Designing a minibinder against a recombinase catalytic domain

The target is a resolvase/invertase-type recombinase catalytic domain-containing protein from Micrococcaceae.

Target sequence: MSTARTAIVYARVSTEEQAANGASLDAQAEVLASVARARGWDVVVMKEQASGKAMTRKARPILNDALEMLAAGAAHYLLAVRIDRISRTVEDFSALMGRARREGWAMVLSEMDLDTTTSQGEFMANVQISVAQYERRLIGDRTREGLAQRKREGVKLGRRPQLPLLVVKQIKAMKRDGASLRGIADTLNGEGVATAQGGARWHASTVKKILDSEAWAHVR

Starting binder, a helical design of 68 residues: QDYDKFSLRLLELVFYFISLFMKFGGLSFEEIYELFKERVKSNPEYKDITDEELQLVRDLVQEQMKKQ

Predicted structure:
Amino acid sequence: MSTARTAIVYARVSTEEQAANGASLDAQAEVLASVARARGWDVVVMKEQASGKAMTRKARPILNDALEMLAAGAAHYLLAVRIDRISRTVEDFSALMGRARREGWAMVLSEMDLDTTTSQGEFMANVQISVAQYERRLIGDRTREGLAQRKREGVKLGRRPQLPLLVVKQIKAMKRDGASLRGIADTLNGEGVATAQGGARWHASTVKKILDSEAWAHVR
Amino acid sequence: QDYDKFSLRLLELVFYFISLFMKFGGLSFEEIYELFKERVKSNPEYKDITDEELQLVRDLVQEQMKKQ
């Protein structure tokens, strides 16, 4: 009698998905079980309704039970329909892939046609690194490092730093949520966010200039 | 955070593009990109996708292929 491999079929819906479109845990589970059966795997179905804001055991007890089974060798594959069912961020997913490699289990993401049991898994890991590197450039990680260094050396550089796109989006989001100009400025100062002039304090007038600026009129 | 959703969406789209490339190996890169755009624009999950985002996905895949 050969040892059968076990796949955890993990289905998740958020509160918004359940309310908006009636997305079904059963529909996800049936698709994933069909995939597992086609490969000759034993199936353990695990279903979760969670908001998706955190990856902690308290926020996602069923996912964490699945990960414990995988780590212990009680299961061999984690199946989900998409990355957003098992991860909140690129960083979370990269950590899961690294964990799977170290612990000796694999993932199948059916809607992405991704199977980490094949050689394309290394290619996908390299893609994740490239996306993460691009994300850092876009959100201004290098600009924040340059601003911190320029703040220490400011007079010598002679150039003013540019405002990162994500800071503009943050300001506009807080305004849409009803925050006052002063409240937005206080939040940005508390977070240590540099102004466009390289480290000056945020004031209500500075926030207003960003919100009124034609340069940023297209940013949502 | 909003950038987390953007980054995860970008990763999903890059993986989807690559999966089409693997599935339809007889098509050129340009043909796969046109197929990718058609499928993404028809998917309700990406109803608000911009041409800028689609071009970004193309650029990331093309950059990764140069490393191989």

The site centers on a target helix running through Phe123, Val127, Val131, Tyr134, Glu135 and Leu138, together with the neighboring stretch from Arg82 to Phe93 and the segment from Glu111 to Leu114. The binder meets it mainly with its first and third helices. Each candidate is built on, and compared with, the best design so far, called the reference. All structures here are models, and all effects on binding are computed estimates, untested by experiment.

Candidate 1. Glu12 to Asp, Ser19 to Ala and Glu45 to Arg on the binder: predicted binding is flat against the reference. Asp12, in the first helix, still touches the target's Ile83 and Met112 but loses a hydrogen bond to the Asp84 backbone. Arg45, in a loop, gains a salt bridge with the target's Asp84 while approaching the like-charged Arg82. Position 19 stays peripheral. Gains and losses may cancel, and the starting design remains the reference.

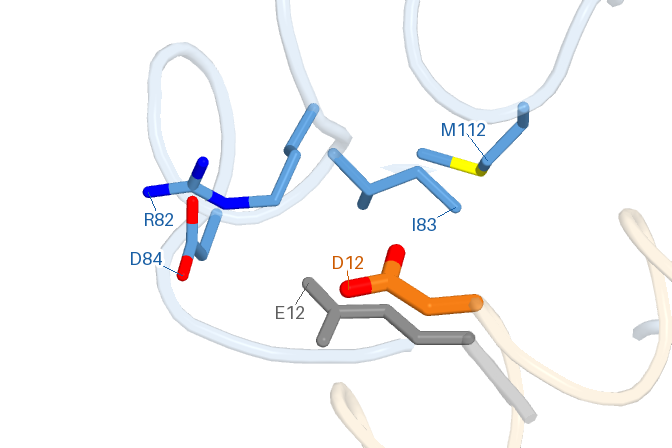
Glu12 to Asp, with the old side chain gray, the new one orange, and the target's Arg82, Ile83, Asp84 and Met112 blue. Each close-up shows one of several predicted models, with close polar atoms joined by dashes; some don't hold up in repeat predictions, and the text doesn't count them.

Candidate 2. The binder bearing Asp4 to Lys is predicted to outperform the reference. Asp4, early in the first helix, pairs with the target's Arg88 but sits near the negative Glu135. Lys4 trades that pairing for salt bridges with Glu135 and Glu91, and the pose shifts. Turning repulsion into attraction probably explains the gain. This becomes the reference.

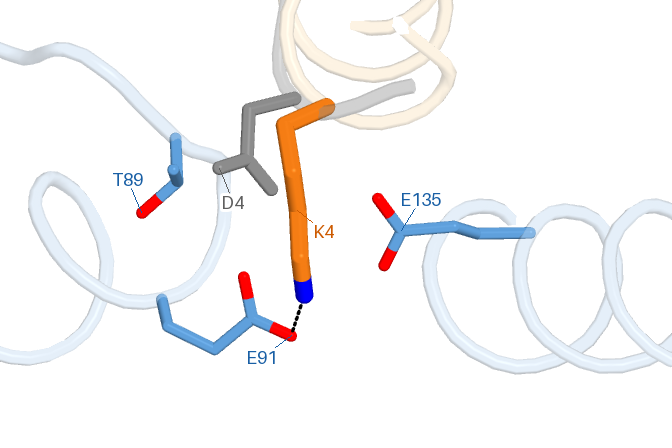
Asp4 to Lys beside the target's Thr89, Glu91 and Glu135.

Candidate 3. In the presence of Leu8 to Gln, predicted binding appears greatly diminished. Leu8 rests against the target's Ile83, Asp84, Ser87, Arg88 and Thr89, whereas the mutant cannot be placed reliably on the target. A polar amide is probably costly in this enclosed spot. Leu8 stays.

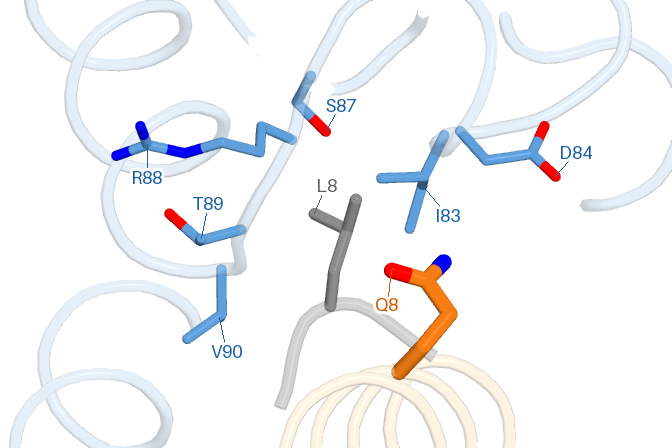
Leu8 to Gln with the target's Ile83, Asp84 and Ser87 through Val90.

Candidate 4. Phe15 to Lys on the binder: predicted binding is sharply down. Phe15 reaches from the first helix into a largely hydrophobic pocket that includes the target's Ile83, Phe93, Leu114, Met124 and Val127. With lysine, no convincing complex emerges, plausibly because a charge must shed its water to replace the ring. Phe15 stays.

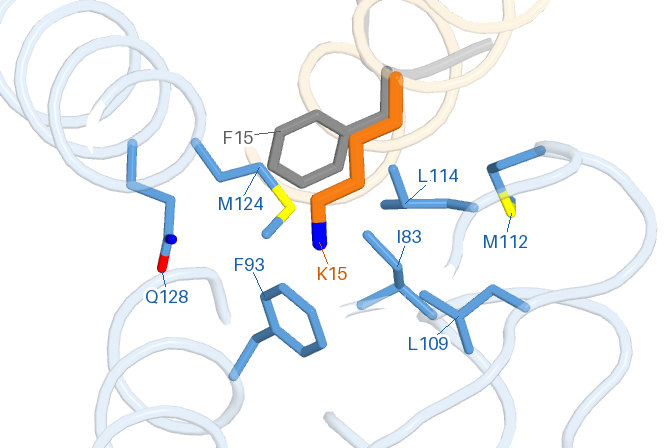
Phe15 to Lys among the target's Ile83, Phe93, Leu114 and Met124.

Candidate 5. The binder bearing Tyr3 to Ile outperforms the reference in the predictions. Tyr3, at the start of the first helix, touches only the target's Ile139. In a shifted pose, Ile3 also reaches Leu138 and Arg142, suggesting that a compact branched side chain nestles better against this helix. This is the new reference.

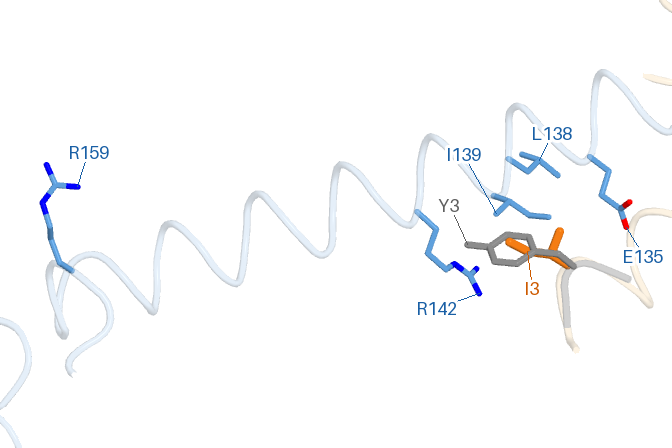
Tyr3 to Ile near the target's Leu138, Ile139 and Arg142.

Candidate 6. With Lys4 to Ile, Leu11 to Glu and Leu56 to Phe present, modeled binding appears much weaker. Lys4 had supplied the salt bridge to the target's Glu135, Leu11 had nestled among Ile83, Val90, Phe93 and Val131, and Leu56 had leaned on Tyr134. The mutant's placement is uncertain. Burying glutamate is the likeliest culprit, though this candidate cannot separate the mutations. None is kept.

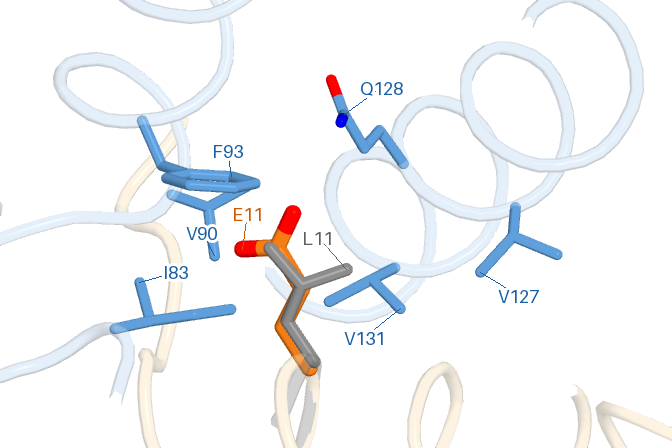
Leu11 to Glu among the target's Ile83, Val90, Phe93 and Val131.

Candidate 7. Leu60 to Ile, Gln64 to Val and Lys66 to Arg, all in the binder's third helix: predicted binding is down. Leu60 only grazes the target's Val131, while Ile60 contacts Ser130. Val64 loses the glutamine's hydrogen bond to Ser130 and its contact with Phe123. Position 66 makes no lasting contact either way. The pose shifts, loosening contacts at binder positions 3 and 4. The reference stands.

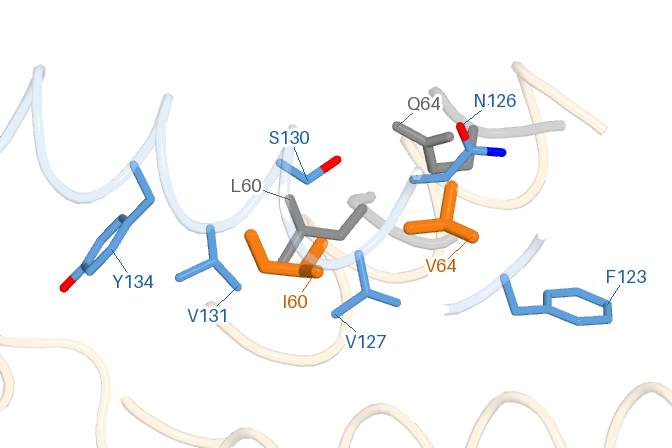
Gln64 to Val and Leu60 to Ile near the target's Phe123, Val127 and Ser130.

Candidate 8. The binder bearing Gln64 to Val alone is predicted to underperform the reference. Again the target's Ser130 and Phe123 are released and the pose shifts. The binder's Phe6 gains contacts, but Ile3 leaves the target's Arg142 and Lys4 stops packing against Thr89 and Glu135. This mutation could therefore account for the previous result by itself. It is not adopted here.

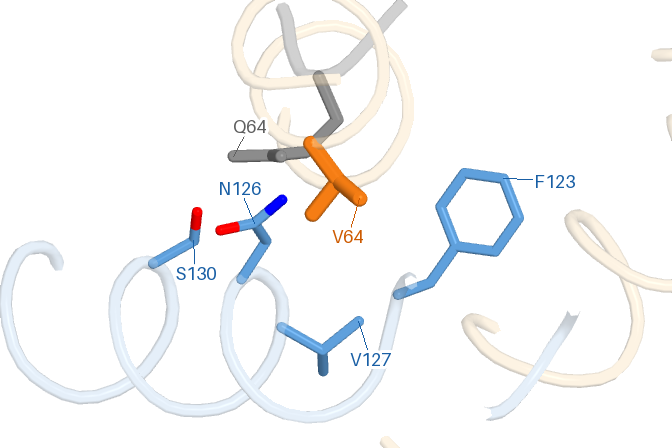
Gln64 to Val beside the target's Phe123, Asn126, Val127 and Ser130.

Candidate 9. In the presence of Ser7 to Ala, Glu45 to His and Gln64 to Val, predicted binding appears enhanced. Ala7 gives up a hydrogen bond to the target's Glu135 but still lies against it, and His45 replaces a salt bridge to Arg82 with a hydrogen bond. Val64 again loses Ser130, but now keeps Phe123, and the pose holds. Its effect seems to depend on context, perhaps because helix-favoring Ala7 or His45 steadies the fit. The contacts do not single out a cause. All three mutations enter the reference.

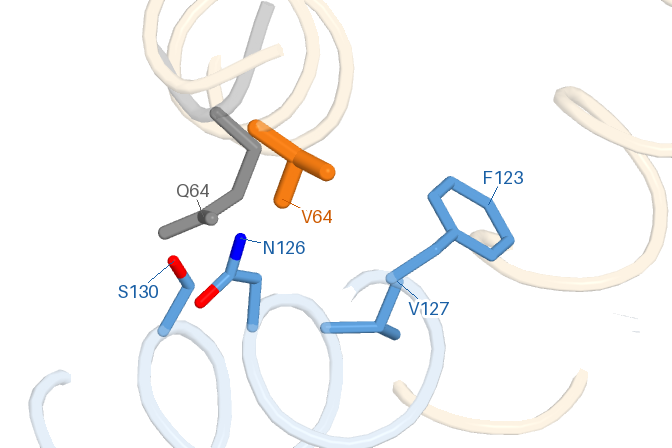
Gln64 to Val with the target's Phe123, Asn126, Val127 and Ser130.

Candidate 10. Ser19 to Glu on the binder: predicted binding is level with the reference. Glu19 exchanges a hydrogen bond to the target's Met112 backbone for one to Ser119 and adds contact with Leu114, while the binder's Lys23 loses its salt bridge to Asp113. The trade looks even, and Ser19 stays.

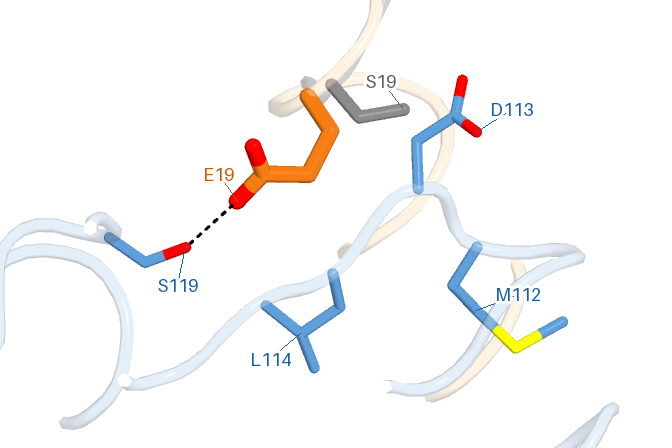
Ser19 to Glu near the target's Met112, Asp113, Leu114 and Ser119.

Candidate 11. The binder bearing Leu8 to Val, His45 to Gln and Gln68 to Ile is predicted to perform like the reference. Val8 no longer reaches the target's Ser87 and Arg88 but holds Ile83, Asp84 and Thr89. Gln45 preserves the hydrogen bond to Arg82, and the terminal Ile68 still touches Phe123. Set beside candidate 3, this suggests that nonpolar character matters more than length at position 8. Nothing carries forward.

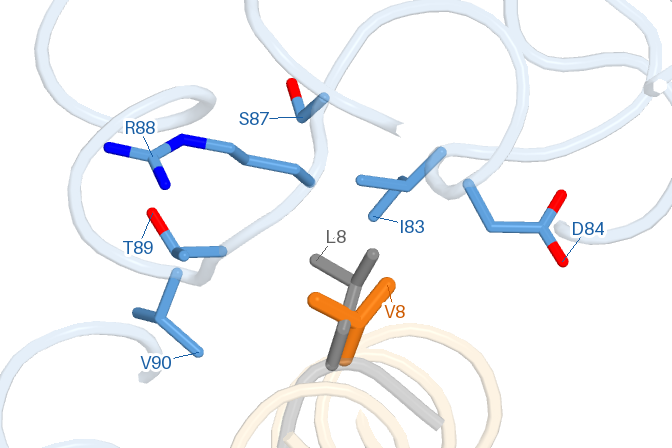
Leu8 to Val with the target's Ile83, Asp84 and Ser87 through Val90.

Candidate 12. With Ile3 to Met, Leu56 to Met and Gln68 to Met present, modeled binding appears unaffected. Met3 retains only the target's Ile139, Met56 and Met68 keep Tyr134 and Phe123 respectively, and the binder's Leu60 picks up Tyr134. Flexible methionine seems tolerable at these edges, though opposing effects could be hidden. The reference is unchanged.

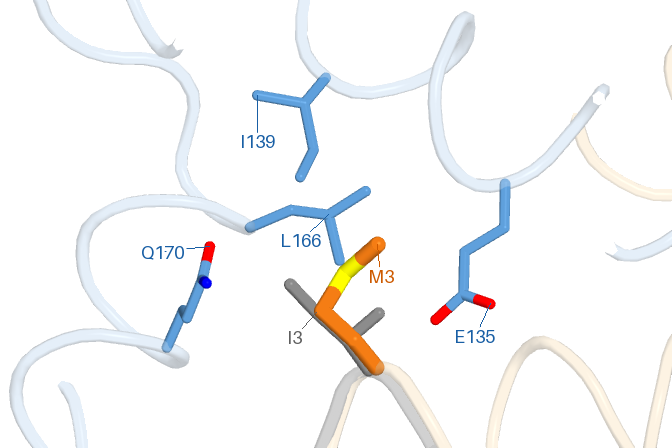
Ile3 to Met near the target's Glu135 and Ile139.

Candidate 13. Phe6 to Trp on the binder: predicted binding is down. Phe6 lies against the target's Leu138, and Trp6 adds Tyr134, while the binder's Lys4 gains a salt bridge to Glu91. These extra contacts do not explain the decline; the larger ring may simply fit awkwardly. Phe6 stays.

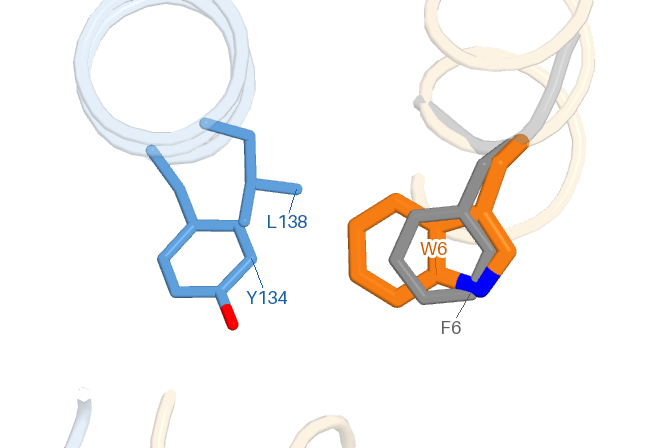
Phe6 to Trp beside the target's Tyr134 and Leu138.

Candidate 14. The binder bearing Leu56 to Phe is predicted to underperform the reference. Both side chains touch the target's Tyr134 from the third helix, so contacts offer no explanation. Since methionine seems tolerated, a rigid ring may be the difficulty. Leu56 stays.

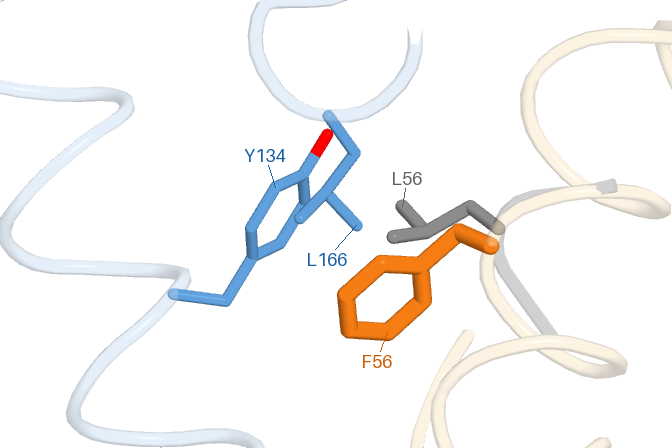
Leu56 to Phe with the target's Tyr134 and Leu166.

Candidate 15. In the presence of Glu63 to Asp, predicted binding appears essentially unchanged. Glu63, in the third helix, only brushes the target's Ser130 and Gln133, and the shorter Asp63 falls out of reach. Those contacts probably contribute little. The reference stands.

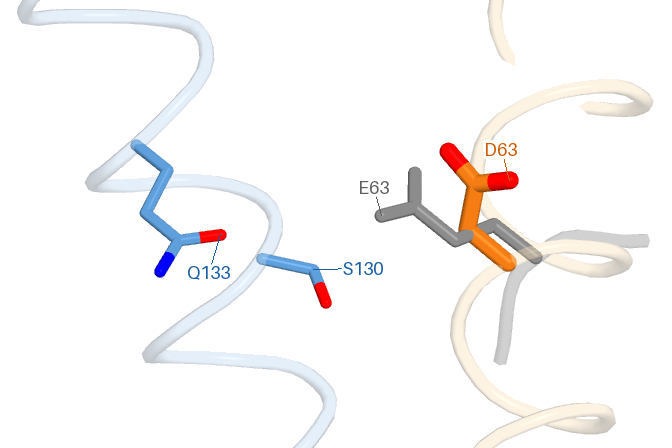
Glu63 to Asp near the target's Ser130 and Gln133.

Candidate 16. Val14 to Glu on the binder: predicted binding is far down. Val14 faces the target's Val127 from between Leu11 and Phe15 on the first helix, and the glutamate version finds no dependable placement. A carboxylate probably cannot be accommodated so near the hydrophobic center. Val14 stays.

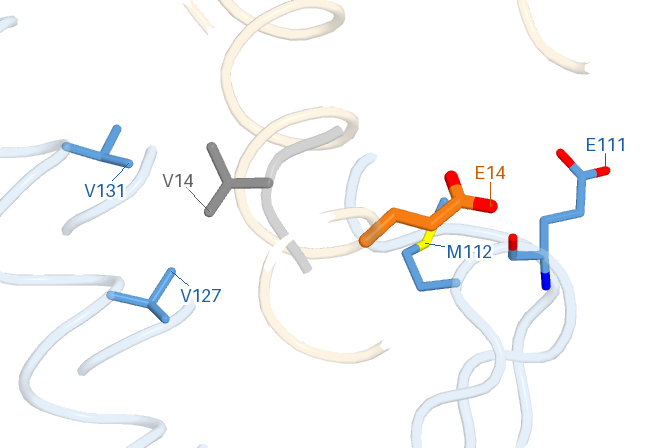
Val14 to Glu near the target's Val127 and Val131.

The best design overall is candidate 9, which carries Ile3, Lys4, Ala7, His45 and Val64. It is predicted to bind far better than the start, with a confidently modeled interface.

Final sequence: QDIKKFALRLLELVFYFISLFMKFGGLSFEEIYELFKERVKSNPHYKDITDEELQLVRDLVQEVMKKQ

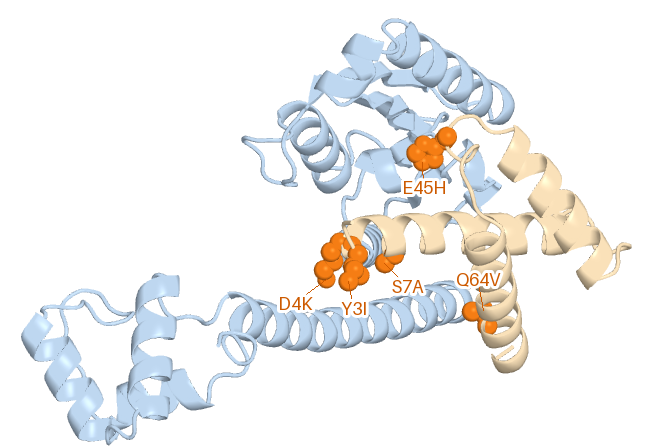
The final complex, with the target pale blue, the binder pale orange, and side chains that differ from the start as orange spheres.

The predictions favor a binder whose first helix presents a nonpolar face: Leu8 against the target's Ile83 and Thr89, Leu11 and Phe15 toward Phe93 and its neighbors, and Val14 against Val127. Around that center, they favor a branched hydrophobe at binder position 3 and a positive charge at position 4, facing the target's Glu135. Ala7 and a hydrogen-bonding residue at position 45, facing the target's Arg82, are favored as a set with Val64, which is unfavorable alone. Binder positions 19, 63 and 68 appear permissive. The models argue against charged or polar residues in the center, and against enlarging Phe6 or Leu56 with bulkier aromatics beside the target's Tyr134.